The target was an SDR family NAD(P)-dependent oxidoreductase from Gammaproteobacteria: MTRYVLRDRVIAITGATGGLGRAAAIALRGKGAKLVLLDLDRDSLNALAIDLGGPGVAAGWVADACSLQSLEAALKHAAGHFGGIDVVIAGAGIGSPESLESMEPAAFDRVVDINLNGVWRTFRAALPYVKARQGYLLAISSMAALAFAWSSSPRASGWGVFIRRSSRRR

The starting binder was a nanobody, numbered sequentially along its chain: QVQLQESGGGLVQAGGSLRLSCAASGSIDDIVLAGWYRQAPGKQREFVAISIFEITLAAGSVKGRFTISRDNAKNTVYLQMNSLEPEDTAVYYCNVIVGAYLYWGQGTQVTVSA

Predicted structure:
């Protein structure tokens, strides 16, 4: 078990209304976390937020993992609503059970754009808030087990790399 | 540097149980995320279960049957697999995030006979 206490942390989840994202939202809410729910469908977001306890502890914003600008706008509003963001979980993705041999090139490109580039966009948009809170940037996906943790650091490197908290300056 | 070694795989009859272990060695700080994935022949690697902070999640196909857990004192991640089915036959891989880096194990074979 990690020593990171989840109670009252503000945790944003992309793909929040999908299977894995919804499961994460429910589990985190059960640990007392406040939730920023991000997905494409407003009605699904509203229903989930109500199920999780309403806008004092869970609220939804429409955001498209294919648009950095969309993610930036959603996270700005969410940070205003909850007073900041501690953790971001990139859970948005589309699955394709087809083999590489049988998948059409355009379909493969879309999977890569959402599942890989979308993670980068999500982390890029969230970085200012998560750094301010010394929090985490994490990714989960049914296709890729690539998971990234992030903590605040003067030497934070590119996407997906978690830079350990530096020791005190000398 | 972190090294992961999976163990506990093998041949088991349908309905049986196995516990997989993933021992982490090397320079270990707190593990933020640990996970189990599997790859059946001819298929893409798929998510099985993960542990993030103090929560756990499992894929729908294994929910209720497989449980991920950790022993932080031993730097070991477990996958308890109950009610095994032939469709669970695969190479199982663990991963962990330590610091800023994701590490993968080499995999352990699980074979479930009818």
């Amino acid at each position: 078990m990690t020593r990171y206490v989840l109670r009252d942390r503000v945790i944003a989840i992309t793909g929040a209304t999908g299977g894995l994202g919804r499961a994460a939202a429910i589990a985190l809410r059960g640990k007392g976390a406040k939730l920023v729910l991000l997905d494409l469908d407003r009605d699904s977001l509203n229903a989930l937020a109500i199920d999780l306890g309403g806008p004092g502890v869970a609220a939804g914003w429409v955001a498209d993992a294919c648009s950095l600008q969309s993610l930036e706008a959603a996270l700005k509003h969410a940070a205003g609503h909850f007073g900041g963001i501690d953790v971001v979980i990139a859970g948005a993705g589309i699955g394709s059970p087809e083999s590489l041999e049988s998948m059409e090139p355009a379909a493969f490109d879309r999977v890569v754009d959402i599942n890989l580039n979308g993670v980068w966009r999500t982390f890029r948009a969230a970085l200012p808030y998560v750094k301010a809170r010394q929090g985490y940037l994490l990714a989960i996906s049914s296709m890729a087990a690539l998971a990234f943790a992030w903590s605040s650091s003067p030497r934070a490197s590119g996407w997906g790399v978690f830079i350990r908290r530096s020791s005190r300056r000398r | 540097q972190v090294q992961l070694q999976e163990s506990g795989g093998g041949l088991v009859q349908a309905g049986g149980s196995l516990r997989l272990s993933c021992a982490a060695s090397g320079s270990i700080d707190d593990i933020v995320l640990a996970g189990w994935y599997r790859q059946a022949p001819g298929k893409q690697r798929e998510f099985v279960a993960i542990s993030i902070f103090e929560i756990t999640l499992a894929a729908g196909s294994v929910k209720g049957r497989f449980t991920i857990s950790r022993d932080n004192a031993k730097n070991t991640v477990y996958l308890q697999m109950n009610s095994l089915e032939p469709e669970d036959t695969a190479v199982y891989y663990c991963n962990v995030i330590v610091g800023a880096y994701l590490y993968w194990g080499q995999g352990t074979q699980v074979t479930v006979s009818a």

Every structure and every effect on binding described here came from computational prediction, not from a laboratory measurement.

The first trial applied p.Ile52Phe to the starting nanobody, our initial template, and it was predicted to be binding-neutral. In CDR2, Ile52 had only grazed the target's strand residues Leu138 and Ile140, whereas phenylalanine packed against Ile89 and Leu138. The closer contact brought no evident benefit, and the template kept isoleucine.

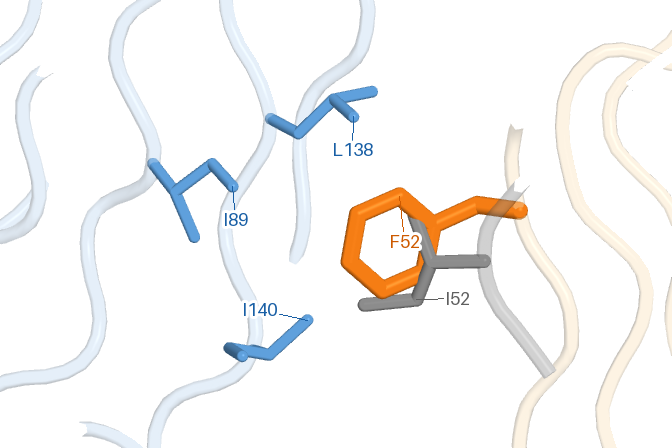
The p.Ile52Phe substitution near target Ile89, Leu138 and Ile140, with the old side chain in gray, the new one in orange and target residues in blue. Here and below, any dashes link polar atoms that lie close in one sampled model; the text goes by what most predictions agree on, which may be fewer bonds.

Versus the template, the p.Leu102Ser variant was predicted to be the stronger binder. Neither leucine nor the small, polar serine made steady contact with the target from this CDR3 position. The pose shifted, but the contacts did not explain the gain. This variant became the template.

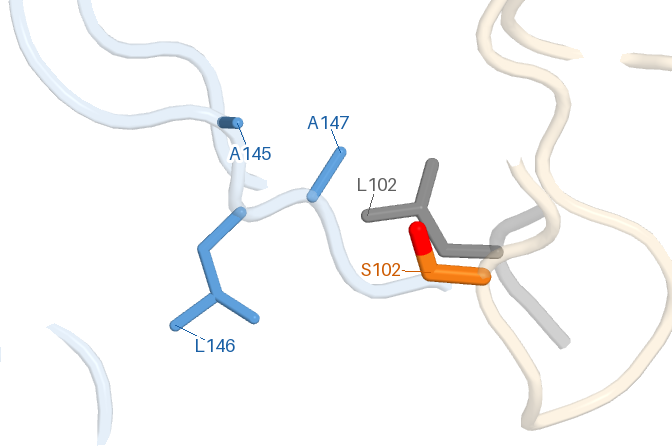
The p.Leu102Ser substitution, with target Ala145, Leu146 and Ala147.

Swapped into that template, p.Val32Pro boosted predicted binding. Proline in CDR1 lay against the same target strand residues as valine had, Tyr136 and Leu138, while the pose shifted and the binder's Asp30 gained a hydrogen bond to Tyr136. Proline restricts the backbone, so it may have held the loop in a shape suited to that bond. The substitution was carried forward.

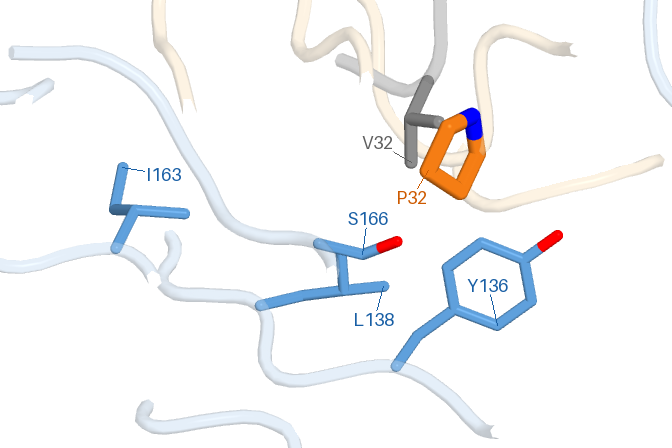
The p.Val32Pro substitution, with target Tyr136, Leu138, Ile163 and Ser166.

Following p.Phe53Tyr, the complex showed severely impaired predicted binding. Phe53 in CDR2 had nestled among the target's Tyr4, Leu6, Val87, Tyr136 and Leu138, but with tyrosine no reliable pose emerged. The added hydroxyl may have found neither room nor a hydrogen-bond partner in this largely nonpolar pocket. Phenylalanine stayed.

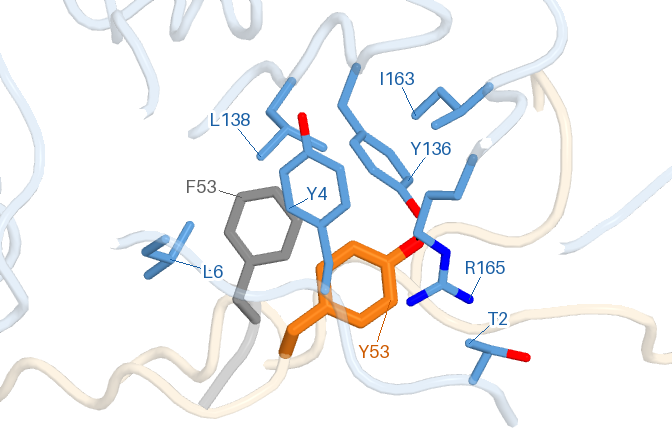
The p.Phe53Tyr substitution, with target residues including Tyr4, Leu6, Tyr136 and Leu138.

Applied to the template, p.Leu33Ile was predicted to disfavor binding. Leu33 in CDR1 had reached both Leu138 and Ile140 of the target, while isoleucine reached only Leu138. The pose moved, and the binder's Ile52 lost its packing against Ile89. Isoleucine is similarly hydrophobic but branches closer to the backbone, which suggested that shape mattered here. The substitution was dropped.

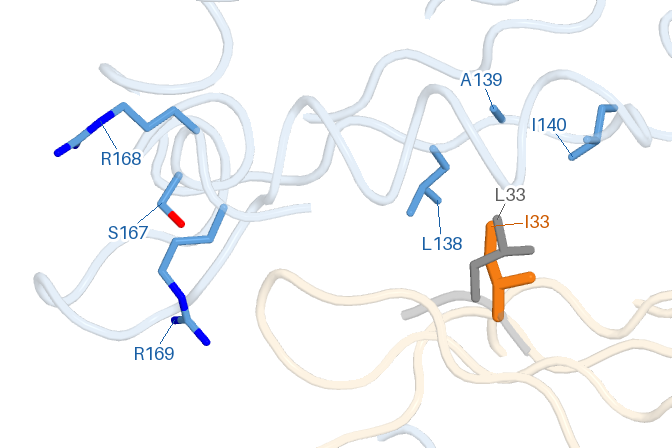
The p.Leu33Ile substitution, with target residues including Leu138, Ala139 and Ile140.

Compared with the template, the p.Ile31Lys variant was modelled as the weaker binder. Ile31 in CDR1 had rested against the target's Met1, whereas lysine found no lasting partner. In the shifted pose, the binder's Ile50 gained contact with Leu20, but its Asp30 lost the hydrogen bond to Tyr136 and its Ile52 came away from Ile89. Trading a hydrophobic contact for a flexible, charged side chain probably unsettled the loop, and Ile31 was retained.

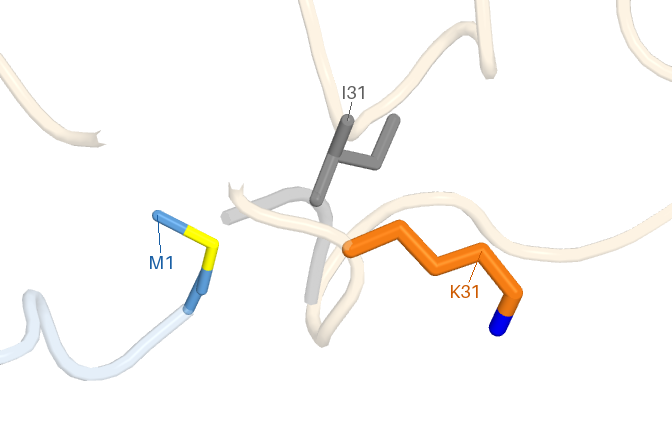
The p.Ile31Lys substitution, with target Met1.

Introduced into the template, p.Phe53Val sharply impaired predicted binding. The phenyl ring had bridged the target's N-terminal Tyr4 and Leu6 and its strand residues Val87, Tyr136 and Leu138; with valine, the binder could not be placed with confidence. Valine is nonpolar but was presumably too small to span that gap. Together with the tyrosine result, this pointed to a pocket selective for both size and chemistry, and the template was unchanged.

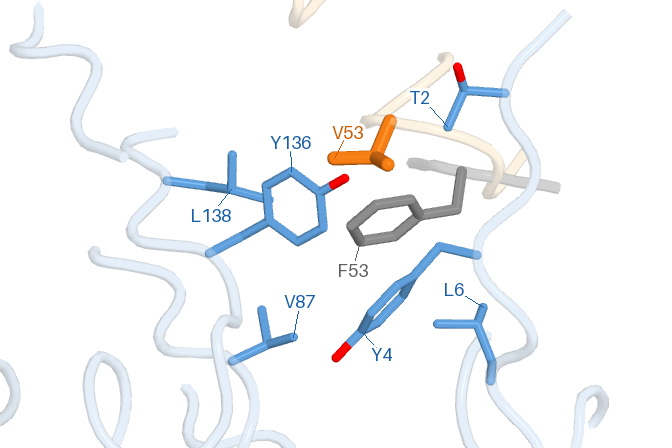
The p.Phe53Val substitution, with target Thr2, Tyr4, Leu6, Val87, Tyr136 and Leu138.

After p.Ile97Pro, the complex showed improved predicted binding. Ile97 in CDR3 had merely brushed the target's Ile163, and proline made no steady contact at all. As the pose adjusted, the binder's Glu54 formed a salt bridge with the target's Arg3, although binder Ile50 and Ile52 lost their packing on Ile140 and Ile89, respectively. The benefit therefore seemed indirect, perhaps arising from a stiffer CDR3 and the new charge pair. This variant became the template.

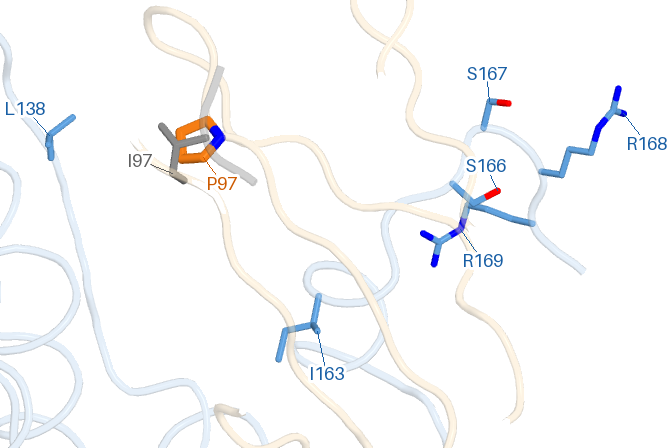
The p.Ile97Pro substitution, with target residues including Leu138, Ile163 and Ser166.

Applied to the new template, p.Leu57Gln was predicted to disfavor binding strongly. Leu57 in CDR2 had covered Leu20, Ala23 and Ala24 on a target helix, and glutamine kept only the Leu20 contact. The pose shifted and the binder's Ile50 regained Ile140, without making up the loss. A polar amide was probably a poor match for a surface of leucine and alanine, and the substitution was set aside.

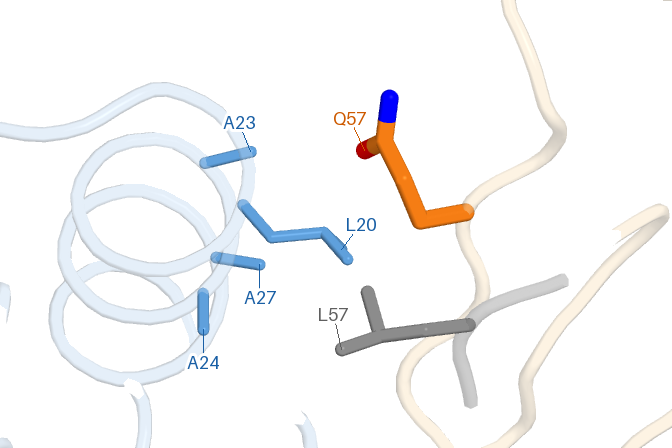
The p.Leu57Gln substitution, with target Leu20, Ala23, Ala24 and Ala27.

Versus the template, the p.Ile55Asp variant was predicted to be a far weaker binder. Ile55 in CDR2 had sat farther along the same helix, against Ala27, Leu28 and Lys31, and aspartate left no dependable pose. A nearby lysine might seem to invite an acid, but this short, charged side chain probably could not replace isoleucine's close nonpolar fit. It was not kept.

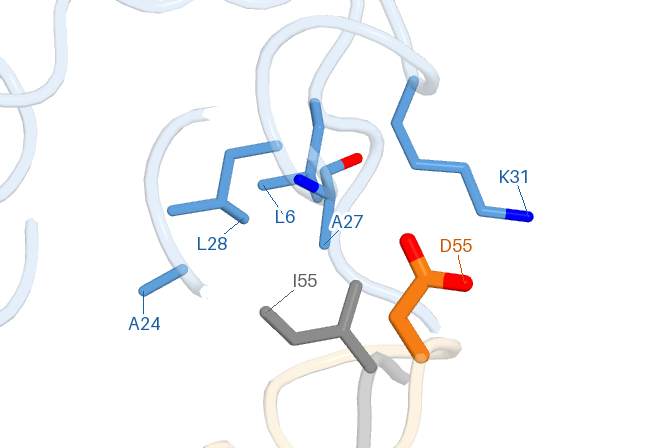
The p.Ile55Asp substitution, with target Leu6, Ala24, Ala27, Leu28 and Lys31.

Swapped into the template, p.Ile55Leu greatly impaired predicted binding. Leucine touched the same target residues as isoleucine, Ala27, Leu28 and Lys31, and the binder's Ile50 even recovered Ile140, so the contacts did not account for the drop. With both aspartate and leucine faring badly, the position may have depended on isoleucine's particular shape as well as its hydrophobicity. Ile55 remained.

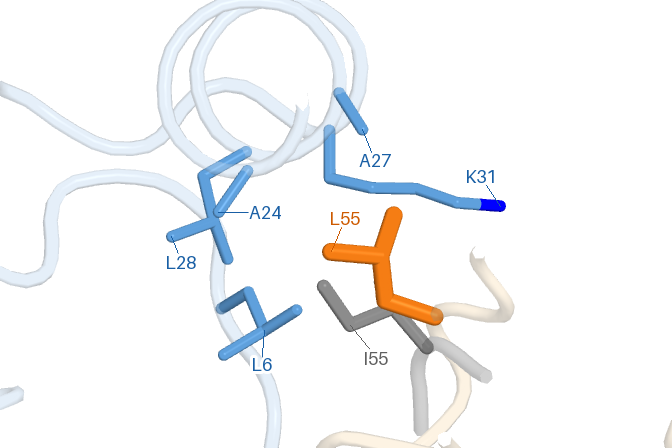
The p.Ile55Leu substitution, with target Leu6, Ala24, Ala27, Leu28 and Lys31.

Following p.Leu33Arg, the complex showed impaired predicted binding. In this template Leu33 packed against the target's Ile140, and arginine instead hydrogen-bonded to the backbone of Ala139 and Ile140. The pose moved, bringing the binder's Ile55 onto Ala24 but taking its Leu57 off Leu20. The new hydrogen bonds apparently did not repay the lost hydrophobic packing, and leucine was retained.

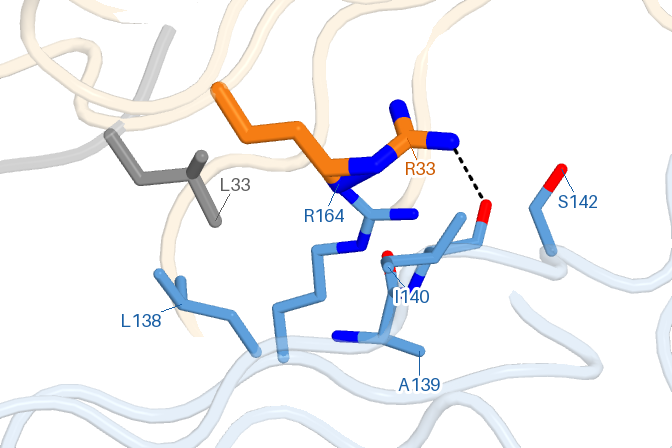
The p.Leu33Arg substitution, with target Leu138, Ala139, Ile140, Ser142 and Arg164.

Applied to the template, p.Leu33Asp was predicted to disfavor binding heavily. Aspartate gave up leucine's contact with Ile140 and made no steady one of its own. In the shifted pose, the binder's Asp30 and Pro32 both lost the target's Tyr136, hydrogen bond included. Like isoleucine and arginine, aspartate failed to reproduce leucine's packing on Ile140, which may have helped to seat the binder. It too was discarded.

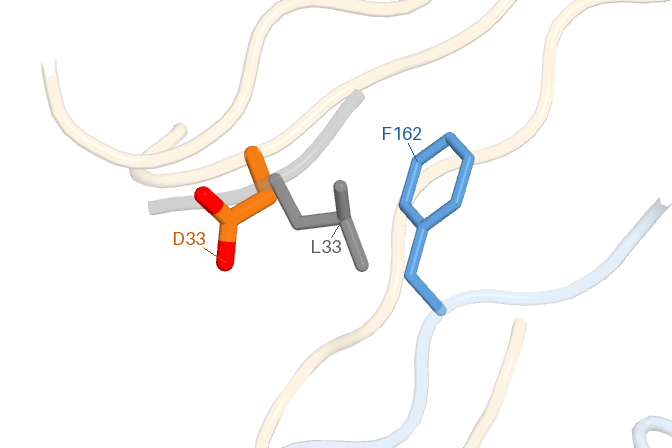
The p.Leu33Asp substitution, with the old binder laid onto the new pose and target Phe162 drawn.

Versus the template, which now carried Pro97, the p.Phe53Tyr variant was predicted to be a much weaker binder. This time a pose emerged, but a different one. Tyrosine touched the target's Tyr4, Leu6 and Arg9, having left phenylalanine's strand partners Val87, Tyr136 and Leu138. That fitted the inference that the pocket did not accommodate a hydroxyl, and Phe53 stayed.

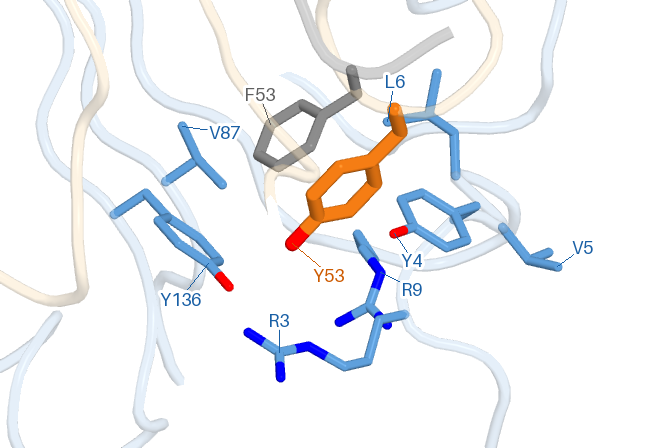
The p.Phe53Tyr substitution, with target residues including Tyr4, Leu6, Arg9, Val87 and Tyr136.

Placed in the template, p.Ile52Val impaired predicted binding. Isoleucine had lightly touched the target's Ala24, Ile89 and Leu138, and valine just as lightly touched Ile89, Leu138 and Ile140. The pose shifted, with the binder's Ile50 returning to Ile140. Such faint contacts explained little, although the neutral result with phenylalanine suggested that this position tolerated added bulk better than lost bulk. The template kept Ile52.

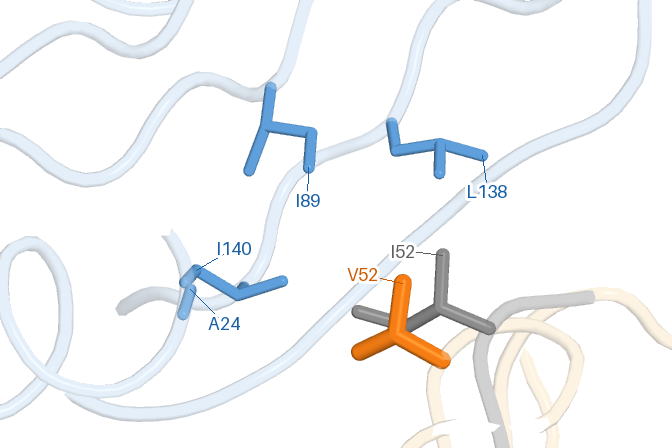
The p.Ile52Val substitution, with target Ala24, Ile89, Leu138 and Ile140.

The best design overall combined p.Val32Pro, p.Ile97Pro and p.Leu102Ser. It had a confidently modelled interface and was predicted to bind far better than the starting nanobody: QVQLQESGGGLVQAGGSLRLSCAASGSIDDIPLAGWYRQAPGKQREFVAISIFEITLAAGSVKGRFTISRDNAKNTVYLQMNSLEPEDTAVYYCNVPVGAYSYWGQGTQVTVSA

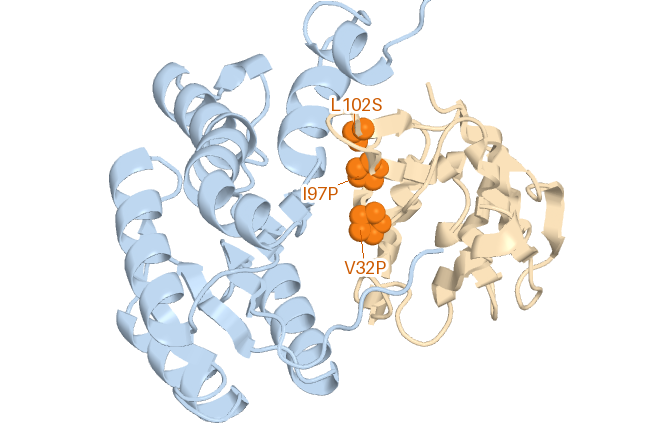
The whole final complex, with the target in pale blue, the binder in pale orange and the side chains that differ from the start as orange spheres.

Taken together, the predictions favored a mostly hydrophobic interface anchored by CDR2. They called for phenylalanine at binder position 53, in the pocket of target Tyr4, Leu6, Val87, Tyr136 and Leu138. Along the target helix, they favored isoleucine at 55 against Ala27, Leu28 and Lys31, and leucine at 57 against Leu20, Ala23 and Ala24. Position 52 did best with isoleucine or phenylalanine. The binder's Phe47 and Ile50 also covered Leu20, though neither was varied.

In CDR1, the predictions favored isoleucine over lysine at 31, proline at 32 against target Tyr136 and Leu138, and leucine at 33 against Ile140. Two polar links, binder Asp30 to Tyr136 and binder Glu54 to Arg3, appeared alongside predicted gains but were never tested directly. In CDR3, proline at 97 and serine at 102 were preferred without making steady target contact.

The changes to avoid, according to the predictions, were polar or charged side chains at the hydrophobic anchors and smaller ones at 52 or 53. Even near matches were disfavored: tyrosine at 53, leucine at 55 and isoleucine at 33. As modelled, this target wanted nonpolar side chains of closely matching shape.